# Design review: an antibody Fv against MKP1

The target was the protein-tyrosine-phosphatase MKP1 from Arabidopsis thaliana.

Target sequence (residues cited without a prefix): ECSKVADHIYVGGDAVAKDKSILKNNGITHILNCVGFICPEYFKSDFCYRSLWLQDSPSEDITSILYDVFDYFEDVREQSGRIFVHCCQGVSRSTSLVIAYLMWREGQSFDDAFQYVKSARGIADPNMGFACQLLQCQKRVHA

Starting Fv (heavy chain H: and light chain L:, each numbered sequentially): VH: EVQLVESGGGLVQPGRSLRLSCTASGFTFSRAWMDWVRQAPGKGLEWVAEIRSKLNSYETYYAESVKGRFTISRDDSKSIVYLQMNSLRTEDTALYYCARLFYGDWYMDVWGKGTTVTVSS VL: DIQMTQSPSSVSASVGDRVTITCRASQSVSSYLNWYQQKPGKAPKLLIYYASNLQSGVPSRFSGSGSGTDFTLTISSLQPEDFASYFCQQGYSTPLTFGGGTKVEME

Predicted complex (target, then binder):
Amino acid sequence: ECSKVADHIYVGGDAVAKDKSILKNNGITHILNCVGFICPEYFKSDFCYRSLWLQDSPSEDITSILYDVFDYFEDVREQSGRIFVHCCQGVSRSTSLVIAYLMWREGQSFDDAFQYVKSARGIADPNMGFACQLLQCQKRVHA
Amino acid sequence: EVQLVESGGGLVQPGRSLRLSCTASGFTFSRAWMDWVRQAPGKGLEWVAEIRSKLNSYETYYAESVKGRFTISRDDSKSIVYLQMNSLRTEDTALYYCARLFYGDWYMDVWGKGTTVTVSS
Amino acid sequence: DIQMTQSPSSVSASVGDRVTITCRASQSVSSYLNWYQQKPGKAPKLLIYYASNLQSGVPSRFSGSGSGTDFTLTISSLQPEDFASYFCQQGYSTPLTFGGGTKVEME
Repeated sequence: ECSKVADHIYVGGDAVAKDKSILKNNGITHILNCVGFICPEYFKSDFCYRSLWLQDSPSEDITSILYDVFDYFEDVREQSGRIFVHCCQGVSRSTSLVIAYLMWREGQSFDDAFQYVKSARGIADPNMGFACQLLQCQKRVHA
Repeated sequence: EVQLVESGGGLVQPGRSLRLSCTASGFTFSRAWMDWVRQAPGKGLEWVAEIRSKLNSYETYYAESVKGRFTISRDDSKSIVYLQMNSLRTEDTALYYCARLFYGDWYMDVWGKGTTVTVSS
Repeated sequence: DIQMTQSPSSVSASVGDRVTITCRASQSVSSYLNWYQQKPGKAPKLLIYYASNLQSGVPSRFSGSGSGTDFTLTISSLQPEDFASYFCQQGYSTPLTFGGGTKVEME
């Protein structure tokens, strides 16, 4: 399932990532593949890809890459593009990055951003490590 | 005042090489995807090659008819895209256009006037 | 590769006529179909993108319709400056491919 979680941001799993017609019908121009070590860039010539190598583990450090991810989301927004962010199931890794972006861009608390994303995608469920990391960086992202 | 200006065309013998240049102005070149499209005399349009932005690691793509012989490249500091054409054949004879691709809907919104390449003995 | 077939290859028309040009794709291209105008000795100029959207500065007498495999470009009332060749182009899949063109010429 492909979930619209912001004006220019869509979230889903591998099943959507390998379905060109779903991606094209949602107007996707850019793809952020959170699991480059598992999922290939299925349609390299037809979309703009960026791949990350994130494990769905509480010990995975996502804070070190957040501002690079924010810059990418902003580049897509400024170009009037639509970005599809995915991991395997669209539950933890991809949703955590979107939650962080909403915290930064919209000034939302972790809880508010999580509820917003979850209202758009009911299966959103960052692992405990990602949730803790986002809570810890909230003051700095809002500063 | 967005402009693309091609240069480097000419008459060349089969088997030889030629390098085309396309100078861009009036837009943020470093974010743009740039394509070459050719048109043989009295014929339709044929997509030739594409180079993407730094954000896409400058990935390149080629039509099967030119793969292995042509190389597209760019210099963002000079706002120039190049087409290196090696092992030229008579069927490469065409007017070569440089174009800016809008990747959102995959259309070419800006075209240069073209530069003519003639490959003959 | 997605083959694009245009018809007719040429049409003779008079100023004021309604002109219809069709484009057929060998497989569905969704709505990723663009139309270009090319006058003799000039580069192509974008008219319509994403099947039906008019490019900025293009007169409203031009319109596009269709989705999937069958697309139409219509000129509602032909003007003297509209005598030109018209090309469709699919943007669904690389390699990007063009139709063979339709020449609209004065009767």

All structures and effects on binding here are a prediction model's estimates, presumably reasonable but never measured.

## CDR-H2 and the surrounding loops

Applied to the starting design, H:K54->S, H:L55->R and H:E59->A were predicted to be binding-neutral. They removed a positive and a negative charge from CDR-H2 and put arginine in place of a hydrophobic leucine. Neither Fv could be placed reliably on MKP1, so the starting design remained the current lead.

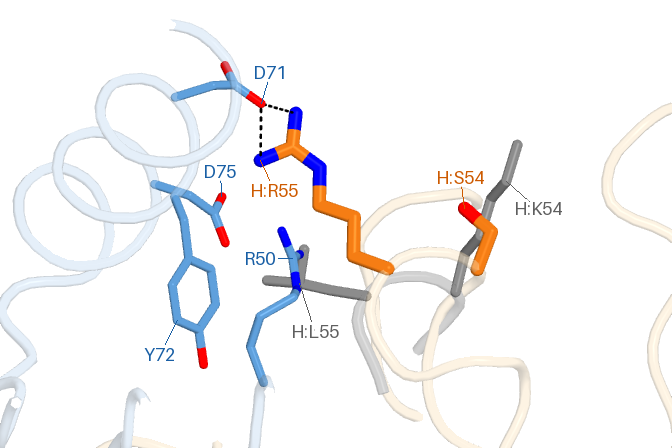
H:L55->R and H:K54->S, with old side chains in gray, new ones in orange, and target R50, D71, Y72 and D75 in blue. Throughout, dashed lines are the polar contacts of just the one model drawn; the text follows the consensus of the predictions, so the two can differ.

H:L55->Q with L:Y32->W, set against the current lead, gave a predicted tie. A neutral amide in CDR-H2 and a larger ring in CDR-L1 left the variant equally poor, still without a defined binding mode, and neither was kept.

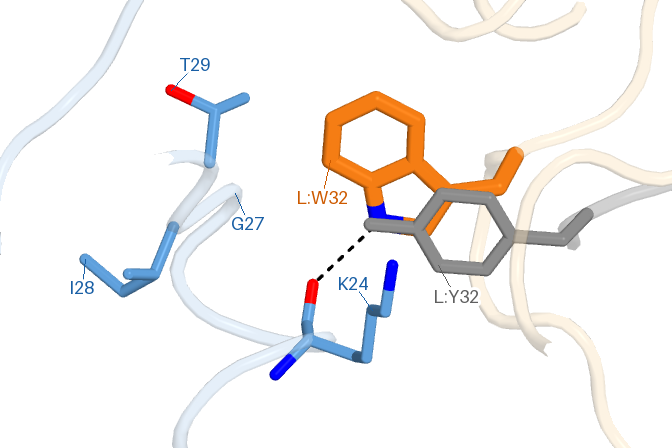
L:Y32->W with target K24, G27, I28 and T29.

The variant carrying H:R31->Y, H:W106->N and L:T94->F was expected to bind as poorly as the current lead. Adding aromatic rings to CDR-H1 and CDR-L3 while taking one from CDR-H3 produced no dependable complex, and the variant was dropped.

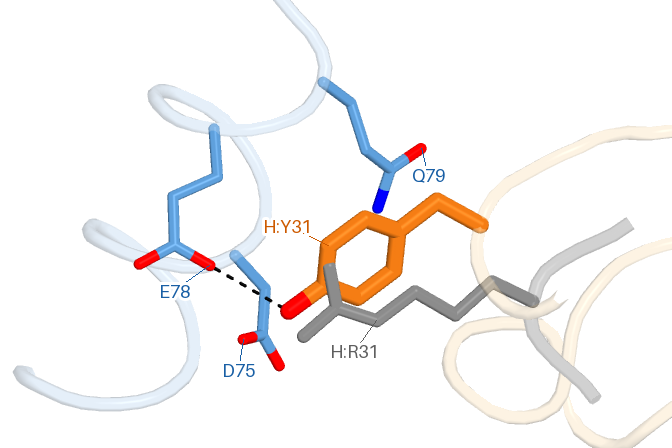
H:R31->Y with target D75, E78 and Q79.

H:K54->S, H:L55->K, H:E59->A and H:G104->S together made a better predicted binder. This differed from the first variant only in having lysine rather than arginine at H:55 and serine rather than glycine at H:104, so one or both of those choices presumably mattered. The placement was still too uncertain for contacts to explain the gain. All four replacements entered the current lead.

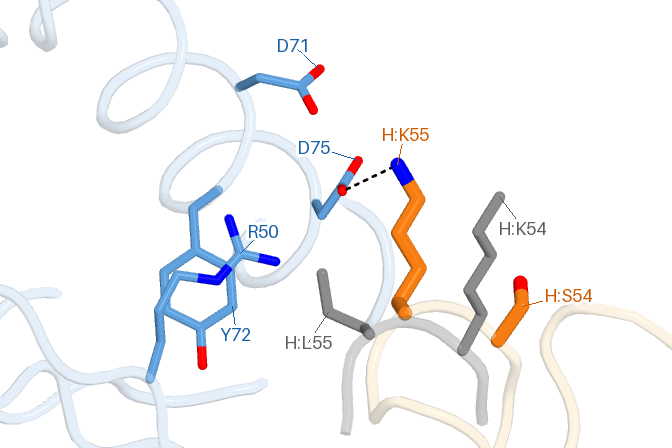
H:L55->K and H:K54->S with target R50, D71, Y72 and D75.

## CDR-H3 and the light-chain loops

When H:N56->E, H:L101->Y and H:S104->N were introduced, modelled binding was probably weakened. The variant added an acid to CDR-H2 and enlarged two CDR-H3 side chains, but without a trustworthy complex no single replacement could be blamed. The current lead stood.

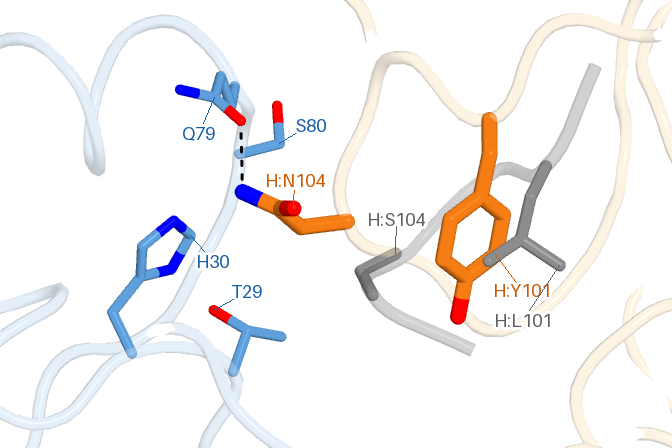
H:S104->N and H:L101->Y with target T29, H30, Q79 and S80.

The H:R31->K and L:T94->E variant looked like a step backward in the prediction. The first replacement preserved a positive charge, while the second put a longer, acidic side chain into CDR-L3. The latter was the bigger chemical change, but there were no reliable contacts to implicate it. Both were discarded.

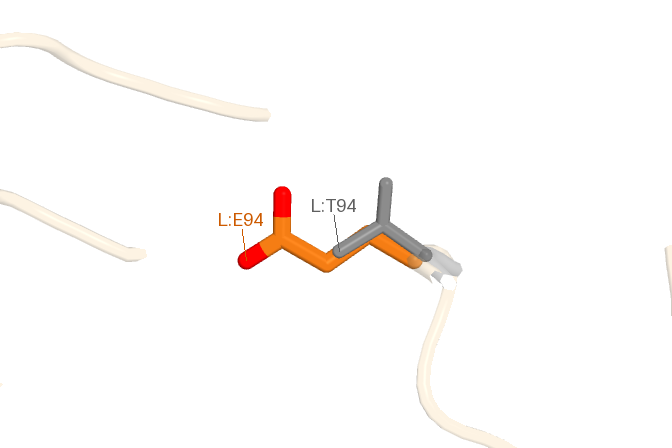
L:T94->E, with the old binder laid onto the new pose and no target residue near enough to draw.

Applied to the current lead, H:S104->G and H:D105->E probably disfavored computed binding. Restoring glycine may have made CDR-H3 more flexible, although the longer acid beside it confounded that reading and the binding mode remained unresolved. Neither was carried forward.

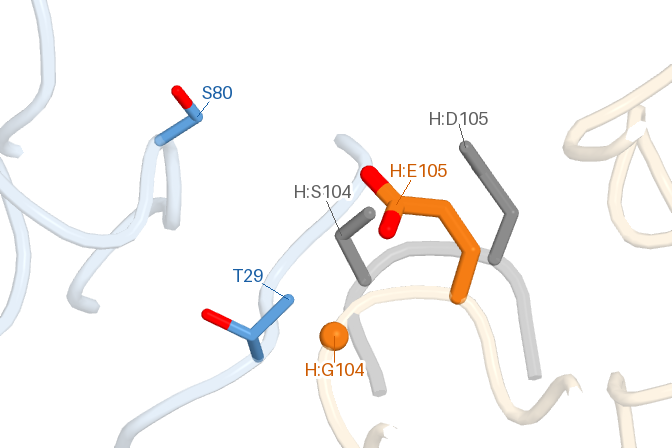
H:S104->G and H:D105->E with target T29 and S80.

For H:S53->N, H:N56->D and H:S104->N against the current lead, the predicted advantage went to the variant. The Fv now took up a defined position. H:N104 rested on target T29 and hydrogen-bonded to the backbone of Q79 and S80, a natural role for an amide that can both donate and accept. H:D56 only grazed C48, and H:N53 made no consistent contact.

Those contacts suggested H:N104 as a contributor, but it had also appeared in an earlier, probably weaker variant, so its companions evidently mattered. This variant became the current lead.

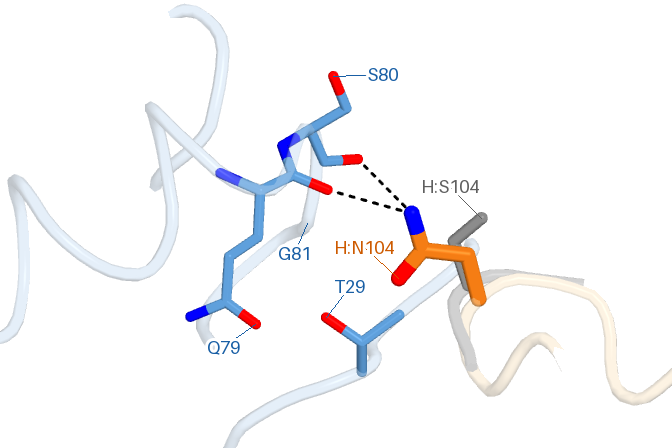
H:S104->N with target T29, Q79, S80 and G81.

The variant with H:N53->S and H:D105->E was expected to bind slightly more tightly than the current lead. Neither position engaged the target consistently before or after, so contacts did not explain the small gain. Both replacements were kept, and asparagine at H:53 was evidently unnecessary for the binding mode.

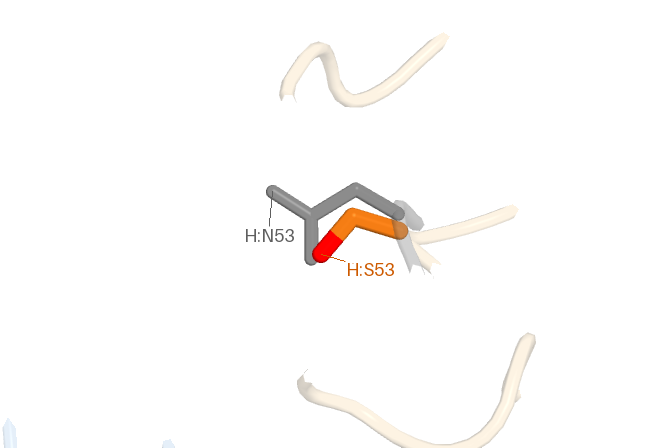
H:N53->S, with no target residue close enough to show.

H:N104->G paired with L:Y32->W made a worse predicted binder. Glycine lost the hydrogen bond to the S80 backbone and scarcely reached T29, and neighboring H:Y103 also lost its packing against T29. L:W32 preserved the tyrosine's packing and backbone hydrogen bond at K24 while spreading onto G27 and T29. Elsewhere, the hydrogen bond from L:T94 moved from the side chain of S45 to its backbone. Whatever the broader ring offered, it did not rescue the pair, which was set aside.

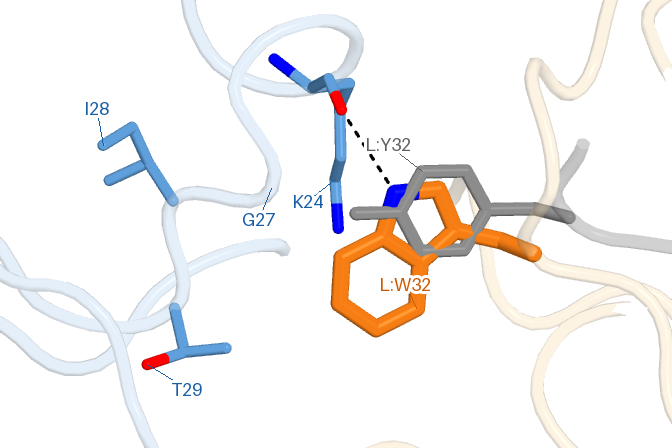
L:Y32->W beside target K24, G27, I28 and T29.

## The heavy-chain rim and the T29 patch

When H:F102->Y was introduced alone, predicted binding was essentially unchanged. Phenylalanine had made no lasting contact, and tyrosine merely brushed Q79. The added hydroxyl apparently found no useful partner, and the current lead kept H:F102.

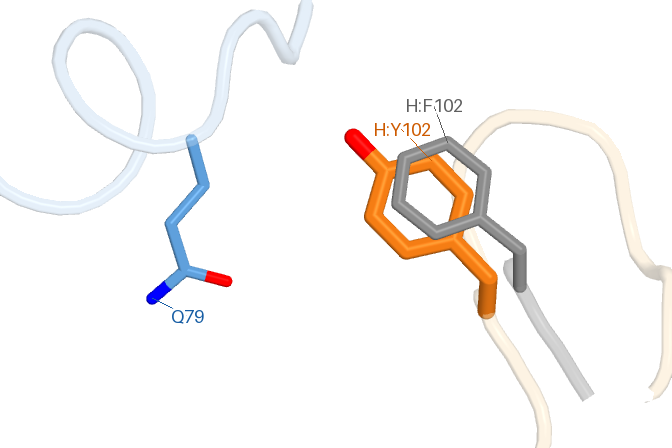
H:F102->Y with target Q79.

H:R31->G looked like a wash in the model. Neither residue held on to the target, consistent with a CDR-H1 position that could lose its whole side chain at little cost. Packing of H:R52 against S45 and of L:Y92 against K20 also disappeared without an evident penalty. The replacement was not adopted.

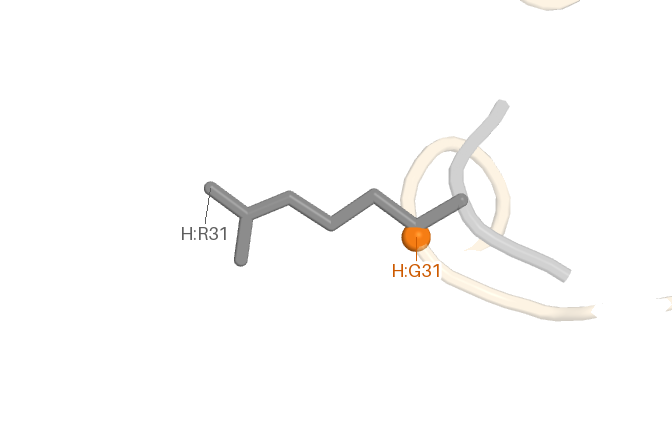
H:R31->G, with no target residue within drawing range.

Applied to the current lead, H:A32->S and H:D56->E were computed to be binding-neutral. H:32 had no stable target contact with either side chain. The longer acid at H:56 just reached C48, where aspartate had made no persistent contact in this lead, and H:Y103 gained a hydrogen bond to target H30. These additions brought no net benefit, and the current lead was unchanged.

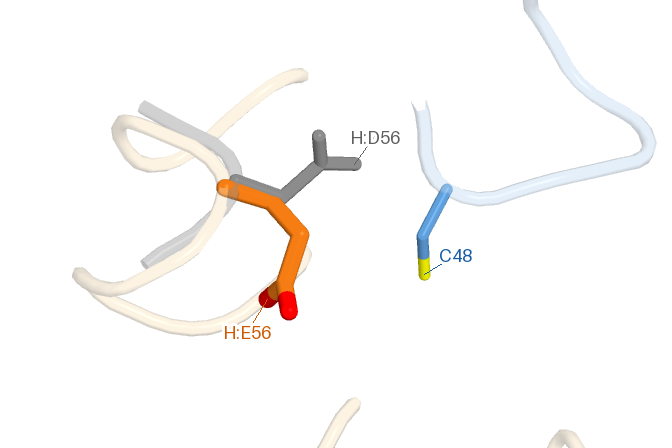
H:D56->E with target C48.

With H:N104->G alone against the current lead, the predicted advantage went to the lead. Again the bond to the S80 backbone vanished, packing on T29 dwindled to a touch, and L:T94 switched its hydrogen bond to the S45 backbone. This isolated the cost of glycine, so the earlier loss alongside L:Y32->W needed no fault in the tryptophan. A side chain at H:104 probably helped by bridging the target loops bearing T29 and S80, and perhaps by restraining CDR-H3. Asparagine stayed.

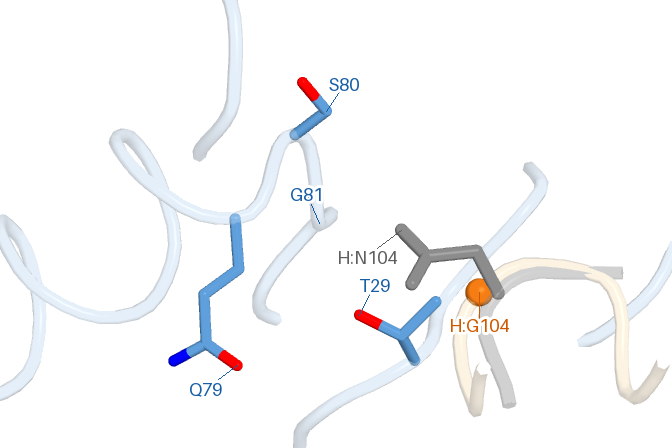
H:N104->G with target T29, Q79, S80 and G81.

## CDR-H2 along the C48–R50 strand

The variant combining H:S53->N, H:D56->E and H:S57->Y was expected to bind more tightly than the current lead. None of the old residues had engaged the target steadily. Now H:E56 lay against C48 and formed a salt bridge with R50, H:Y57 lightly touched R50, and H:N53 still had no regular partner. H:Y103 gained packing on C48, while H:R52 lost its packing on S45.

Glutamate's extra methylene plausibly let it lie along the strand and reach the arginine. Yet it had brought no gain when paired with H:A32->S, so the benefit may have depended on, or come from, the other replacements. All three entered the current lead.

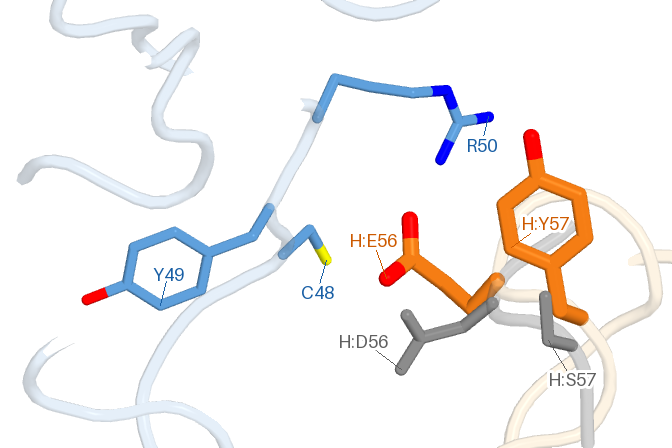
H:D56->E and H:S57->Y with target C48, Y49 and R50.

H:A32->S, H:E56->D and H:Y57->S gave a worse binder in the prediction. Aspartate still sat against C48 but lost the salt bridge, serine at H:57 no longer reached R50, and H:Y103 lost its packing on C48. H:32 again stayed out of steady contact. Because H:N53 was retained, the result suggested that the longer side chains at H:56 and H:57 underlay the preceding gain, although their shares could not be separated. The variant was rejected.

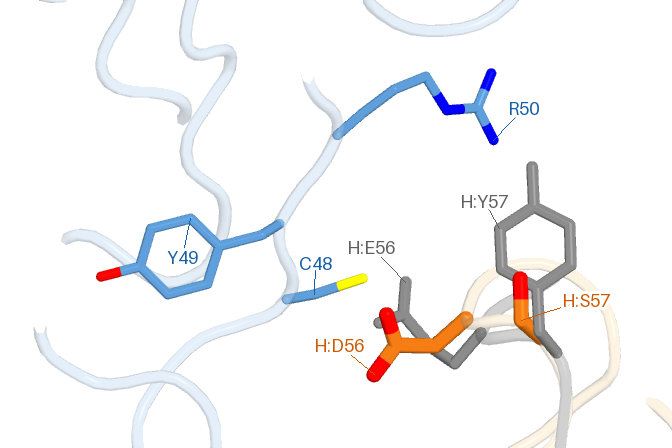
H:E56->D and H:Y57->S with target C48, Y49 and R50.

## The heavy-chain surface from K44 to S80

When H:A59->Y and H:N104->H were introduced, modelled binding improved. Alanine had made no regular contact, whereas H:Y59 packed against K44, whose long aliphatic stem suits an aromatic ring. H:H104 kept the asparagine's T29 packing and its hydrogen bond to the Q79 backbone, and exchanged the S80 backbone bond for packing on that residue. Histidine's compact ring offers both a polar nitrogen and a flat face, which may have suited this patch. Either replacement could have supplied the gain, and both joined the current lead.

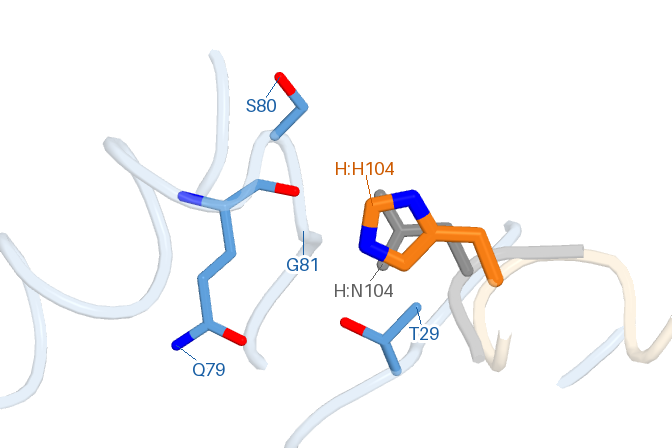
H:N104->H with target T29, Q79, S80 and G81.

The H:R52->V, H:Y103->T and H:H104->Y variant looked like a large step backward in predicted binding. In the current lead, H:R52 hydrogen-bonded to the backbone of S45 and F47, while H:Y103 lay across target T29, H30 and C48 and hydrogen-bonded to Q79. The variant could no longer be placed reliably. Valine has no side-chain donor, threonine lacks tyrosine's reach and surface, and tyrosine may have been too long for the site histidine occupied by T29 and S80. Any of these could have contributed, and none was kept.

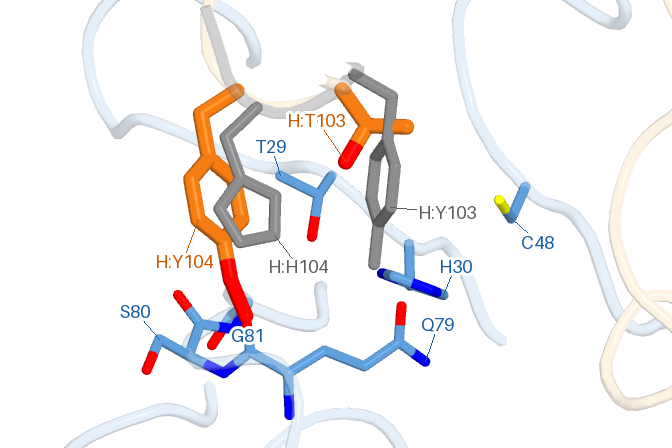
H:H104->Y and H:Y103->T with target T29, H30, C48, Q79, S80 and G81.

Applied to the current lead, H:R52->T, H:E56->L and H:Y103->T strongly disfavored predicted binding. The defined binding mode disappeared again, this time with H:H104 intact. The variant removed the arginine that bonded to S45 and F47, the tyrosine spanning T29, H30 and C48, and the glutamate beside C48. Both collapses shared the loss of H:R52 and H:Y103, suggesting that at least one was an anchor, though neither was replaced alone. The current lead was retained.

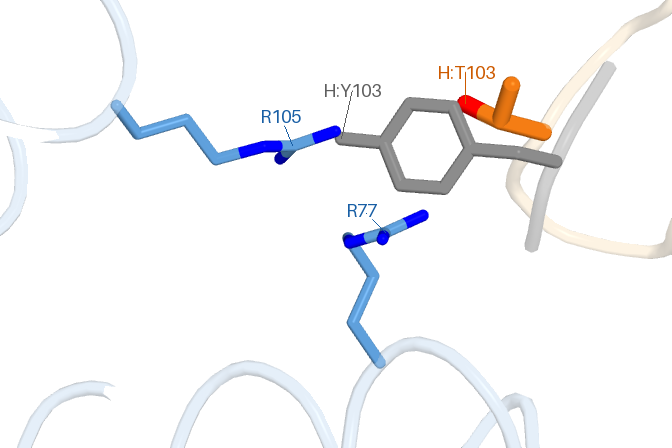
H:Y103->T, with the old binder laid onto the new pose and target R77 and R105 drawn.

## The whole interface

The best design overall was the variant that introduced H:Y59 and H:H104. It was predicted to bind far better than the start, with a confidently modelled interface. Its net replacements were H:S53->N, H:K54->S, H:L55->K, H:N56->E, H:S57->Y, H:E59->Y, H:G104->H and H:D105->E.

Final Fv: VH: EVQLVESGGGLVQPGRSLRLSCTASGFTFSRAWMDWVRQAPGKGLEWVAEIRNSKEYYYTYYAESVKGRFTISRDDSKSIVYLQMNSLRTEDTALYYCARLFYHEWYMDVWGKGTTVTVSS VL: DIQMTQSPSSVSASVGDRVTITCRASQSVSSYLNWYQQKPGKAPKLLIYYASNLQSGVPSRFSGSGSGTDFTLTISSLQPEDFASYFCQQGYSTPLTFGGGTKVEME

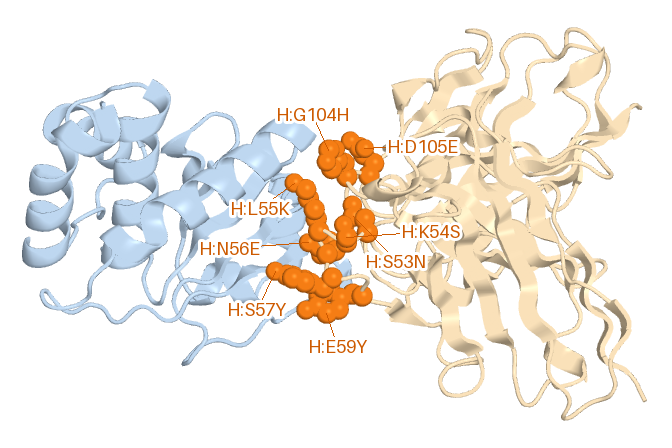
The final complex, with MKP1 in pale blue, the Fv in pale orange, and side chains that differ from the start as orange spheres.

In CDR-H3, the predictions favored tyrosine at H:103, spanning target T29, H30 and C48, and a polar side chain at H:104 able to pack on T29 while bonding to the Q79–S80 backbone. Asparagine served there, and the best design used histidine.

In CDR-H2, they favored arginine at H:52 for the S45 and F47 backbone, glutamate and tyrosine at H:56 and H:57 along the strand, and tyrosine at H:59 against K44. In the final model H:E56 retained only its C48 packing, while H:Y57 hydrogen-bonded to R50 and H:K55 formed a salt bridge with D75. These preferences were all inferred from combined replacements.

The favored interface also kept the original aromatic packing of H:W33 on C48, H:Y61 on S45 and H:W106 on D46. On the unchanged light chain, L:Y32 and L:Y92 lay against K24, and small hydroxyl side chains supplied hydrogen bonds: L:S30 to N25, L:S93 to K20, and L:T94 to S45 and D46.

The single replacements at H:31 and H:102 made little computed difference. The predictions argued against glycine at H:104, against shortening H:56 and H:57 together, and most strongly against variants that traded both H:R52 and H:Y103 for small, branched side chains.